# Designing a minibinder against a bacterial tetratricopeptide repeat protein

Target, possibly one domain of the full protein: MEQEAEQCFQRALDIARAQEAKTFELRAATSLARLWQRQGKRDAARALLAPLYAWFTEGFDTSDLQDAKRLLDDLS

Starting binder: SKKKKEEEEEEEEEEELEFLLELLLDLMDILKALLKYVKEELAKNKGNPPPVERRKAIIEAILELMDEFSDALDQVEEERRRRRRKRKKRKKN

Folding the sequences together gives this model.
């Protein structure tokens, strides 16, 4: 179950990257990072999410970026 | 001690199932939004459209992923319903 979900998130990330859909890539990365955080993989979760969050220069009032920021603060 | 340990294990398993359910629902919402985005981007590319085969492959990959997640979601919900029925039986006794 959990490993299947992780693989599906990875595939969603790959599709979003190929489509240059940064907002959707961020949402998928945030969800996968939550899964990795629960698994104790804090370094991997941060490495996935931090560079993607840093790409954004606007839209910080949106729930997607706020969720990502909250998780990054928890991972730090 | 044995009964308390079993109750703690059941609560932990239920929390795990609830987390997994929320995670899968989030992913389904993401996939639905991504499919909509891809369809809209294809409509916008009138002057410089991507190849037909690439467009089909992207849509098919998203639809296939949604099918796989729908199956996983059904499995998690069935397990959760089964555990709720088991708890209700114990409360009746």
């Amino acid at each position: 179950m959990e490993q299947e979900a992780e693989q599906c998130f990875q595939r969603a990330l790959d599709i979003a990257r190929a489509q240059e859909a940064k907002t959707f890539e961020l949402r998928a990365a945030t969800s996968l990072a939550r899964l990795w955080q629960r698994q104790g993989k804090r370094d991997a979760a941060r490495a996935l999410l931090a560079p993607l969050y840093a790409w954004f220069t606007e839209g910080f009032d949106t729930s997607d970026l706020q969720d990502a920021k909250r998780l990054l603060d928890d991972l730090s | 001690s044995k009964k308390k340990k079993e109750e703690e294990e059941e609560e932990e398993e239920e929390e795990e199932l609830e987390f997994l359910l929320e995670l899968l629902l989030d992913l389904m919402d993401i996939l639905k939004a991504l499919l909509k985005y891809v369809k809209e981007e294809l409509a916008k590319n009138k002057g410089n459209p991507p190849p037909v085969e690439r467009r089909k492959a992207i849509i098919e990959a998203i639809l296939e992923l949604m099918d796989e997640f729908s199956d996983a979601l059904d499995q998690v919900e069935e397990e959760r319903r089964r555990r709720r029925r088991k708890r209700k039986k114990r409360k009746k006794n």

All structures and binding effects described here come from computation, not from measurement.

## Along the binder's two helices

The first variant combines L20V and L65D. Leu20, in the binder's first helix, rests against target Met1, while Leu65, in the second, covers target Cys8, Arg11 and Ala12. Are these predicted to be gain-of-affinity substitutions?

Result: No, they reduce predicted affinity, and the starting binder remains the parent sequence. No reliable bound structure emerges. Burying a charge at 65 is a plausible cause, though the shorter valine may also contribute.

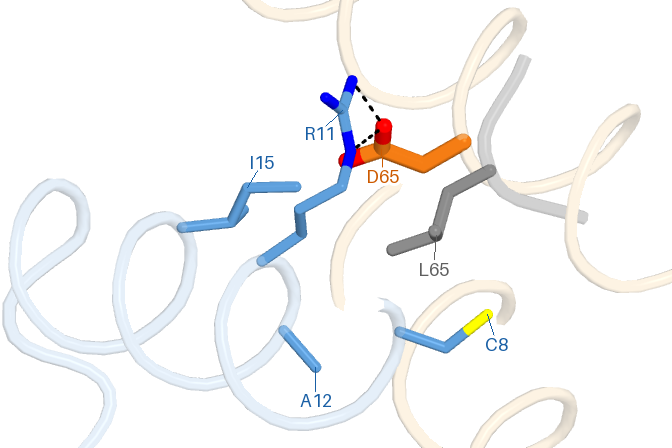
L65D beside target Cys8, Arg11, Ala12 and Ile15, with the old side chain in gray, the new one in orange and target residues in blue. Here and below, any dashes link polar atoms that lie close in one sampled model; the description keeps to bonds found in a majority of the models.

Next come E16T, L34F and A72L. In the first helix, Glu16 grazes target Arg38 and Leu34 lies on target Ile15, Ala16 and Phe24; in the second, Ala72 hardly reaches target Met1. Is the binder improved by these changes?

Result: It appears so; predicted binding strengthens, and all three enter the parent sequence. Thr16 hydrogen-bonds to target Arg38, Phe34 extends to target Gln19 and Ala21, and Leu72 settles on target Glu4 and Ala5. The larger hydrophobic side chains probably fill spare room, but the credit cannot be divided.

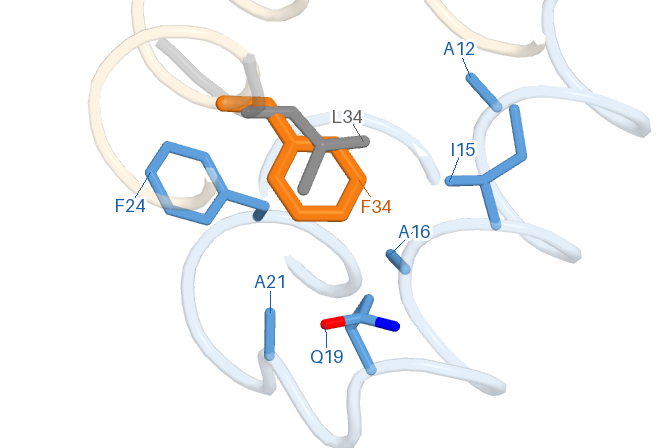
L34F among target Ala12, Ile15, Ala16, Gln19, Ala21 and Phe24.

R55N replaces a second-helix arginine that has no lasting contact with the target. Is predicted binding lower or higher afterward?

Result: Higher, and Asn55 is kept. It hydrogen-bonds to target Gln19, while binder Val38 and Ile58 gain packing nearby. A short amide, able to both donate and accept hydrogen bonds, likely suits the glutamine better than a long, mobile arginine.

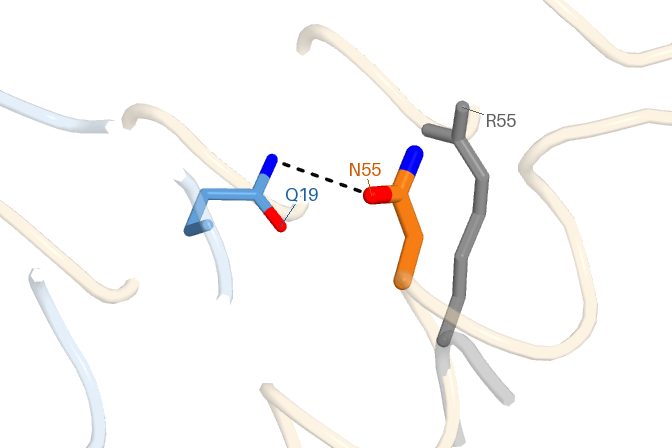
R55N next to target Gln19.

Farther along that helix, Gln75 only brushes target Met1 and Glu4. Does Q75K help or hurt in the model?

Result: Neither, so the parent sequence stands. Lys75 forms a salt bridge with target Glu4, but an exposed ion pair may barely repay the cost of displacing water.

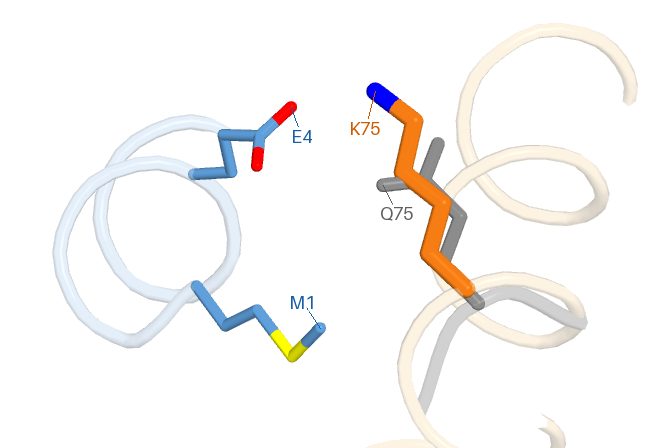
Q75K near target Met1 and Glu4.

Another variant carries E15D, F19Y and L72Y. In the first helix, Glu15 skims target Arg38 and Phe19 lies across target Arg34, Leu35 and Arg38. Across the interface, Leu72 sits on target Glu4 and Ala5. Is a gain of affinity expected?

Result: No, predicted affinity falls sharply, and the variant is dropped. Its placement on the target is uncertain. Either tyrosine might crowd its site or bury a hydroxyl without a partner.

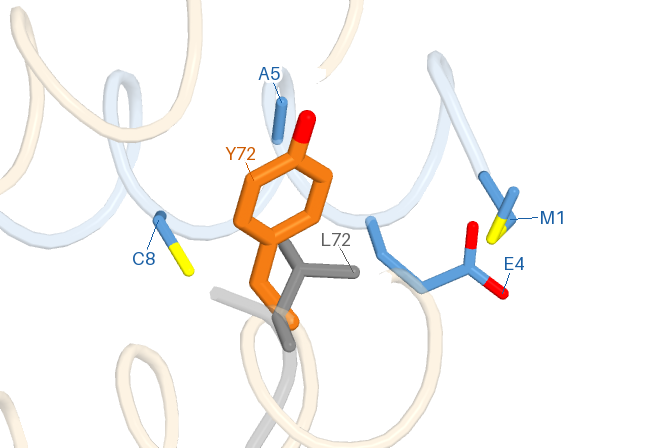
L72Y with target Met1, Glu4, Ala5 and Cys8.

## The middle of the interface

L27F, A33I and L65Q arrive together. First-helix Leu27 touches target Cys8 and Phe9, Ala33 meets target Phe24, and second-helix Leu65 spans target Cys8, Arg11, Ala12 and Ile15. Do they improve the binder?

Result: It appears not; modelled binding worsens, and none is kept. Phe27 shifts from Cys8 toward target Ala12, Phe24 and Ala28, while Ile33 scarcely reaches target Arg27. Gln65 hydrogen-bonds to the backbone of target Cys8 but lets go of Ile15. Both polar replacements at 65 belong to losing variants, suggesting a preference for leucine, though neither is tested alone.

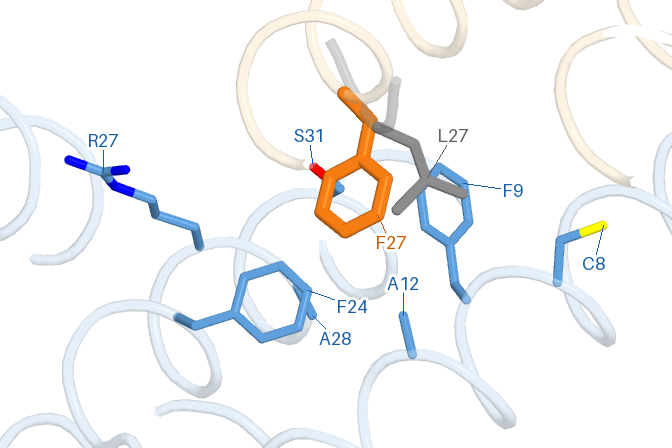
L27F amid target Cys8, Phe9, Ala12, Phe24, Arg27, Ala28 and Ser31.

Now consider I30D, A61Q and F69M. Ile30, in the first helix, leans on target Arg27; in the second, Ala61 touches target Ile15 and Phe69 touches target Cys8. Is computed binding lower or higher with this set?

Result: Higher, and all three join the parent sequence. Asp30 makes a salt bridge with target Arg27 and also contacts target Phe24, while Gln61 and Met69 keep their predecessors' partners. Binder Leu27 and Leu31 gain packing, although Ala33 and Tyr37 leave target Phe24. Pairing the arginine's charge is an appealing explanation, but the other substitutions may matter too.

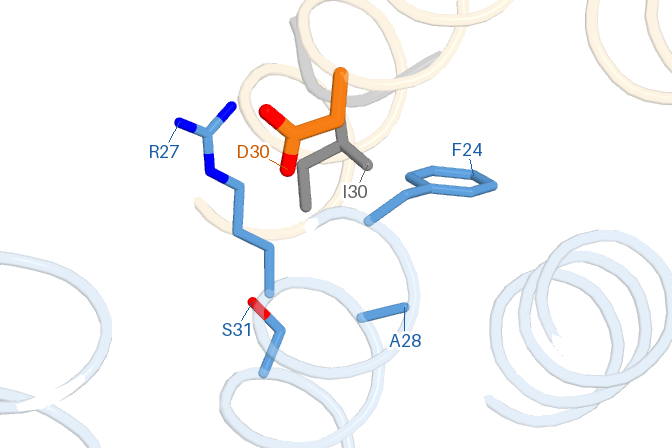
I30D facing target Phe24, Arg27, Ala28 and Ser31.

Leu24, in the first helix, nestles against target Ala5. Does L24Q help or hurt predicted binding?

Result: It hurts badly, and leucine stays. Gln24 makes only glancing contact with target Ala5 and Phe9, and binder Thr16, Leu27 and Asp30 each lose some packing. The loss belongs to this substitution alone, probably because a nonpolar patch offers an amide nothing to replace its bonds to water.

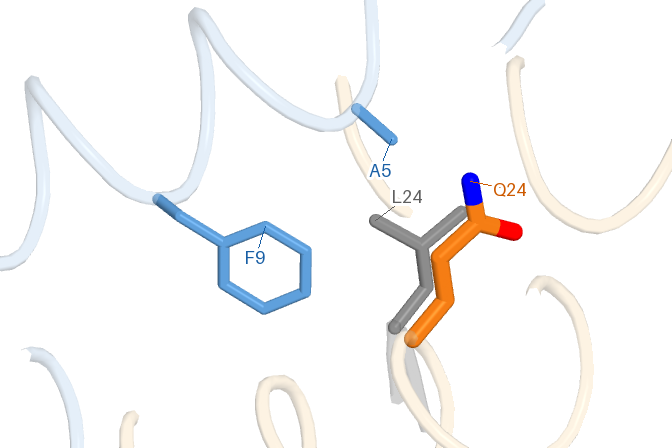
L24Q beside target Ala5 and Phe9.

## The first helix and its flanking contacts

E15Y and L20Q both alter the first helix, where Glu15 is just within reach of target Arg38 and Leu20 presses on target Met1 and Glu2. Does this pair raise expected affinity?

Result: No, predicted affinity drops steeply, and the parent sequence is retained. The model finds no trustworthy way to dock the variant. Losing hydrophobic contact at 20 could be responsible, but so could the bulky tyrosine.

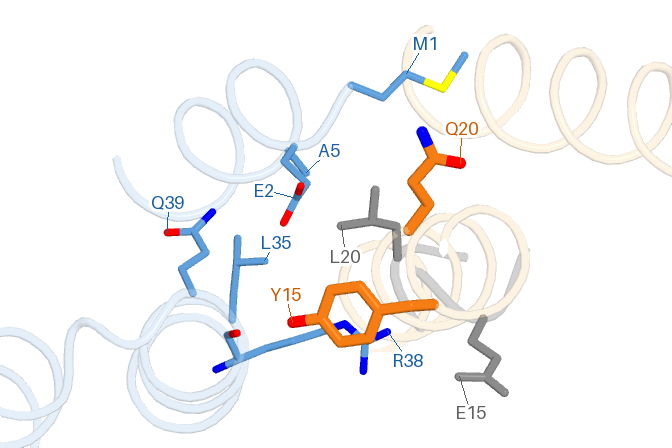
L20Q and E15Y, overlaid on the parent's pose, with target Met1, Glu2, Ala5, Leu35, Arg38 and Gln39.

The following variant has L20H, F34W and R54N. Leu20 contacts target Met1 and Glu2, Phe34 fits among target Ile15, Gln19, Ala21 and Phe24, and second-helix Arg54 grazes target Ala18 and Gln19. Is this a better binder?

Result: It appears not; predicted binding weakens, and the variant is set aside. His20 loses target Met1, Trp34 trades target Gln19 for Ala16, and Asn54 finds no steady partner. The salt bridge from binder Asp30 to target Arg27 also disappears, perhaps because the larger ring nudges the helix.

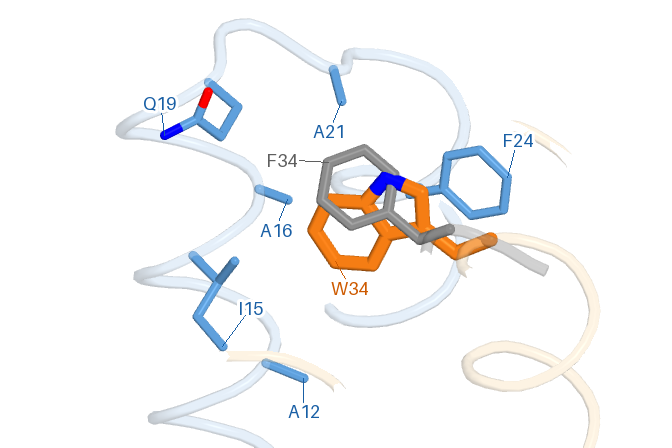
F34W among target Ala12, Ile15, Ala16, Gln19, Ala21 and Phe24.

F19I and L31K change two more first-helix residues. Phe19 covers target Arg34, Leu35 and Arg38, and Leu31 abuts target Phe24. Is modelled binding lower or higher afterward?

Result: Much lower, with no dependable bound pose, so neither is adopted. Isoleucine lacks a flat face to lay against the arginine side chains, and lysine brings charge to a hydrophobic contact. Either could explain the loss.

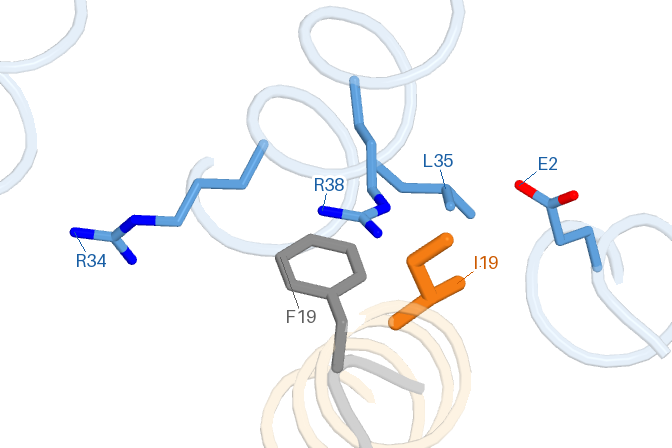
F19I, superimposed on the parent's pose, with target Glu2, Arg34, Leu35 and Arg38.

## Around the edges of the interface

In the second helix, Ile58 rests on target Gln19 and Glu68 forms a salt bridge with target Arg11. Do I58T and E68D help or hurt in the prediction?

Result: They help, and both pass into the parent sequence. Thr58 keeps the packing and adds a hydrogen bond to target Gln19, and binder Asn55 regains its own bond to that residue, which had lapsed. Asp68 preserves the salt bridge. A small polar network around the glutamine may supply the gain, though the shorter acid could share in it.

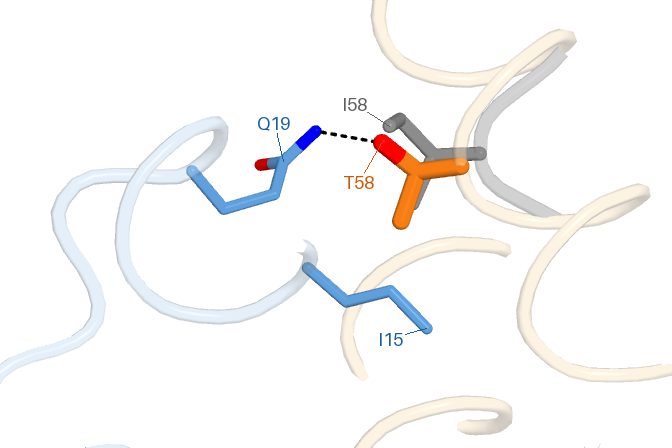
I58T next to target Ile15 and Gln19.

E15D returns, now with L73I. First-helix Glu15 only skims target Arg38, and second-helix Leu73 has no regular target partner. Are these gain-of-affinity substitutions in the model?

Result: No, predicted affinity is essentially unchanged, and they are not kept. Both new residues remain peripheral, and binder Leu27 slips off target Cys8 without evident cost. This tolerance of Asp15 points toward the tyrosines as the trouble in the earlier E15D, F19Y and L72Y variant.

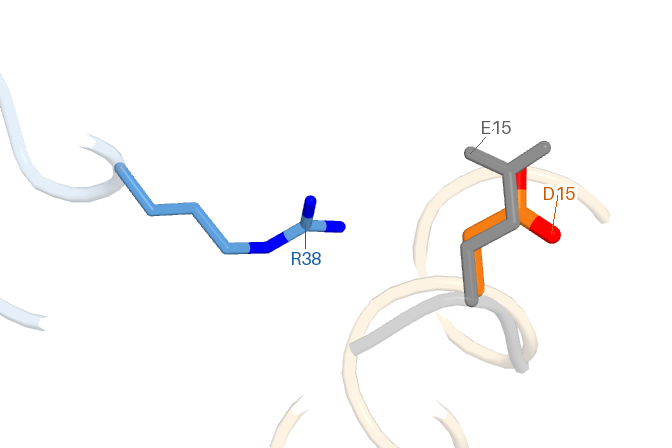
E15D near target Arg38.

L20H next appears with R54D and N55S. Leu20 lies on target Met1 and Glu2; in the second helix, Arg54 brushes target Ala18 and Gln19, and Asn55 hydrogen-bonds to Gln19. Is the binder improved?

Result: It appears not; computed binding worsens, leaving the parent sequence in place. His20 again misses target Met1, Asp54 has no stable contact, and Ser55 hardly reaches Gln19. Every variant that replaces Leu20 has lost ground, although serine's missing hydrogen bond is an equally reasonable explanation here.

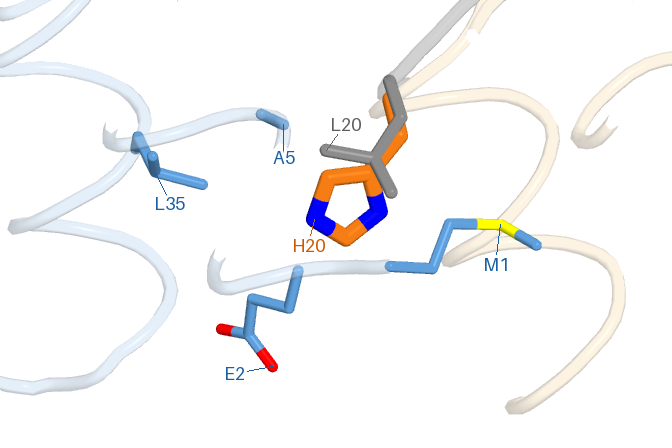
L20H with target Met1, Glu2, Ala5 and Leu35.

R54K and Q75K sit far apart on the second helix. Arg54 lightly touches target Ala18 and Gln19, as Gln75 does target Met1 and Glu4. Is expected binding lower or higher with both lysines?

Result: Neither; it is essentially the same, and the parent sequence holds. Lys54 hydrogen-bonds to the backbone of target Ala18 and leans on Gln19, while Lys75 pairs with target Glu4. Water probably competes well for these outlying contacts.

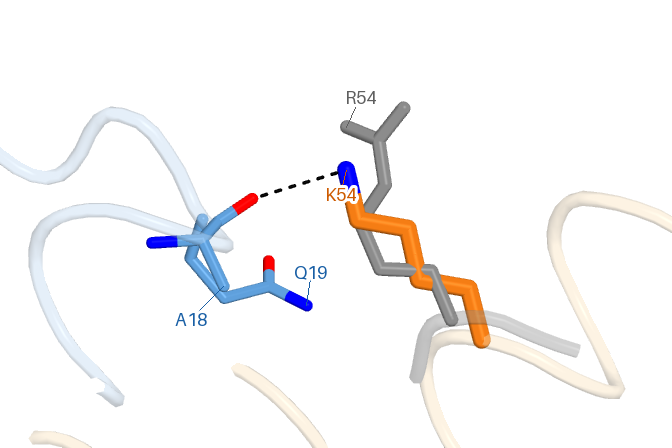
R54K beside target Ala18 and Gln19.

Q75K is also tried alone in the current parent sequence, where Gln75 still just grazes target Met1 and Glu4. Does it help or hurt the modelled interaction?

Result: Neither, and glutamine stays. The salt bridge to target Glu4 forms once more, showing that an added contact need not strengthen predicted binding.

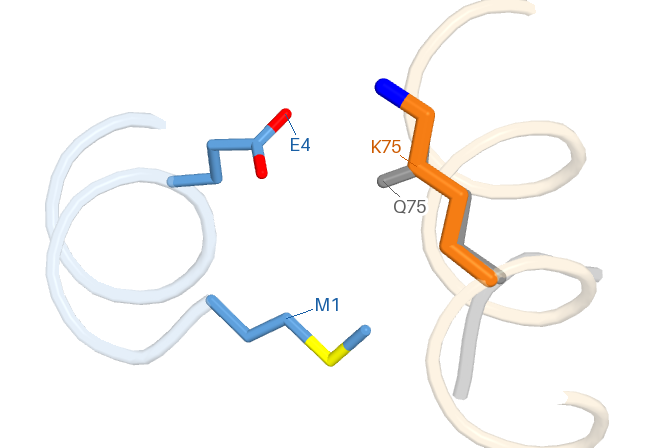
Q75K alongside target Met1 and Glu4.

L23F, F34M and D68N involve both helices. In the first, Leu23 fits against target Phe9, Ser31 and Leu35, and Phe34 against target Ile15, Gln19, Ala21 and Phe24. In the second, Asp68 pairs with target Arg11. Is affinity predicted to rise?

Result: No, it is predicted to fall a long way, and all three are discarded. Phe23 exchanges target Leu35 for Arg34, Met34 retains only Ile15 and Phe24, and uncharged Asn68 loses the salt bridge. Altered fit, reduced coverage and lost charge pairing may all contribute.

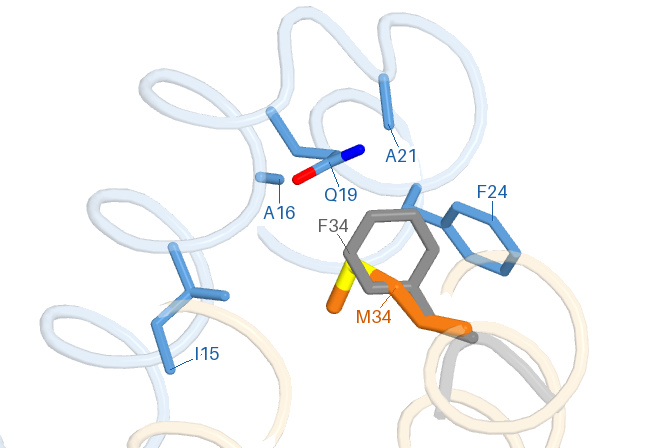
F34M among target Ile15, Ala16, Gln19, Ala21 and Phe24.

On its own, R54K replaces the second-helix arginine that skirts target Ala18 and Gln19. Does it improve the binder?

Result: It appears not; predicted binding stays about level, and arginine is retained. Lys54 again bonds to the backbone of target Ala18, but swapping one flexible cation for another at the rim likely changes little.

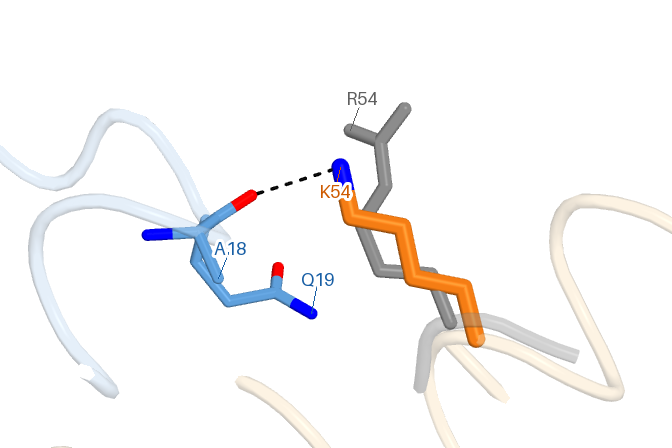
R54K close to target Ala18 and Gln19.

## What this target wants from a binder

The best design is the variant that introduced I58T and E68D, which also carries E16T, I30D, L34F, R55N, A61Q, F69M and A72L. Its interface is confidently modelled, and it is predicted to bind far better than the starting binder.

Final binder: SKKKKEEEEEEEEEETLEFLLELLLDLMDDLKAFLKYVKEELAKNKGNPPPVERNKATIEQILELMDDMSDLLDQVEEERRRRRRKRKKRKKN

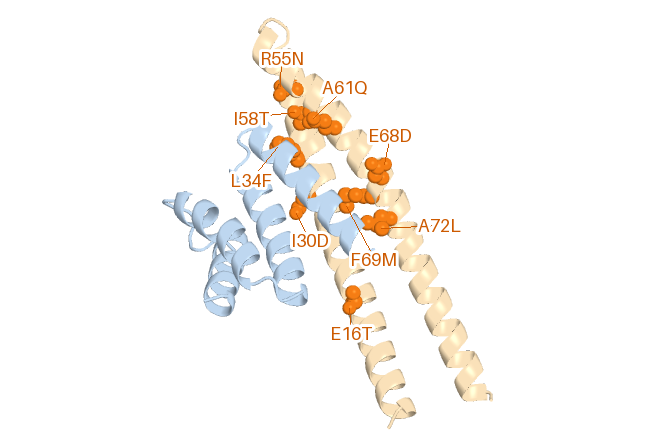
The final complex, with the target in pale blue, the binder in pale orange and side chains that differ from the start as orange spheres.

The predictions favor a hydrophobic stripe on the binder's first helix: Phe19 over target Arg34, Leu35 and Arg38, leucines at 20, 23, 24, 27 and 31, and Phe34 between target Ile15 and Phe24. On the second helix, Ile62, Leu65, Met69 and Leu72 cover the target helix running from Glu4 to Ile15. The evidence is clearest for Leu24, since the others either change only in combination or go untested.

Around that core, the predictions favor short polar side chains matched to a partner: binder Thr16 for target Arg38, Asp30 for target Arg27, Asp68 for target Arg11, and Asn55 and Thr58 for target Gln19. Of these, only Asn55 shows its benefit in isolation.

They argue against polar or charged replacements at binder positions 20, 24, 31 and 65 and, more tentatively, against larger aromatic residues at 19, 23, 27, 34 and 72. Lysines at 54 and 75 add contacts at the rim but bring no predicted gain in affinity.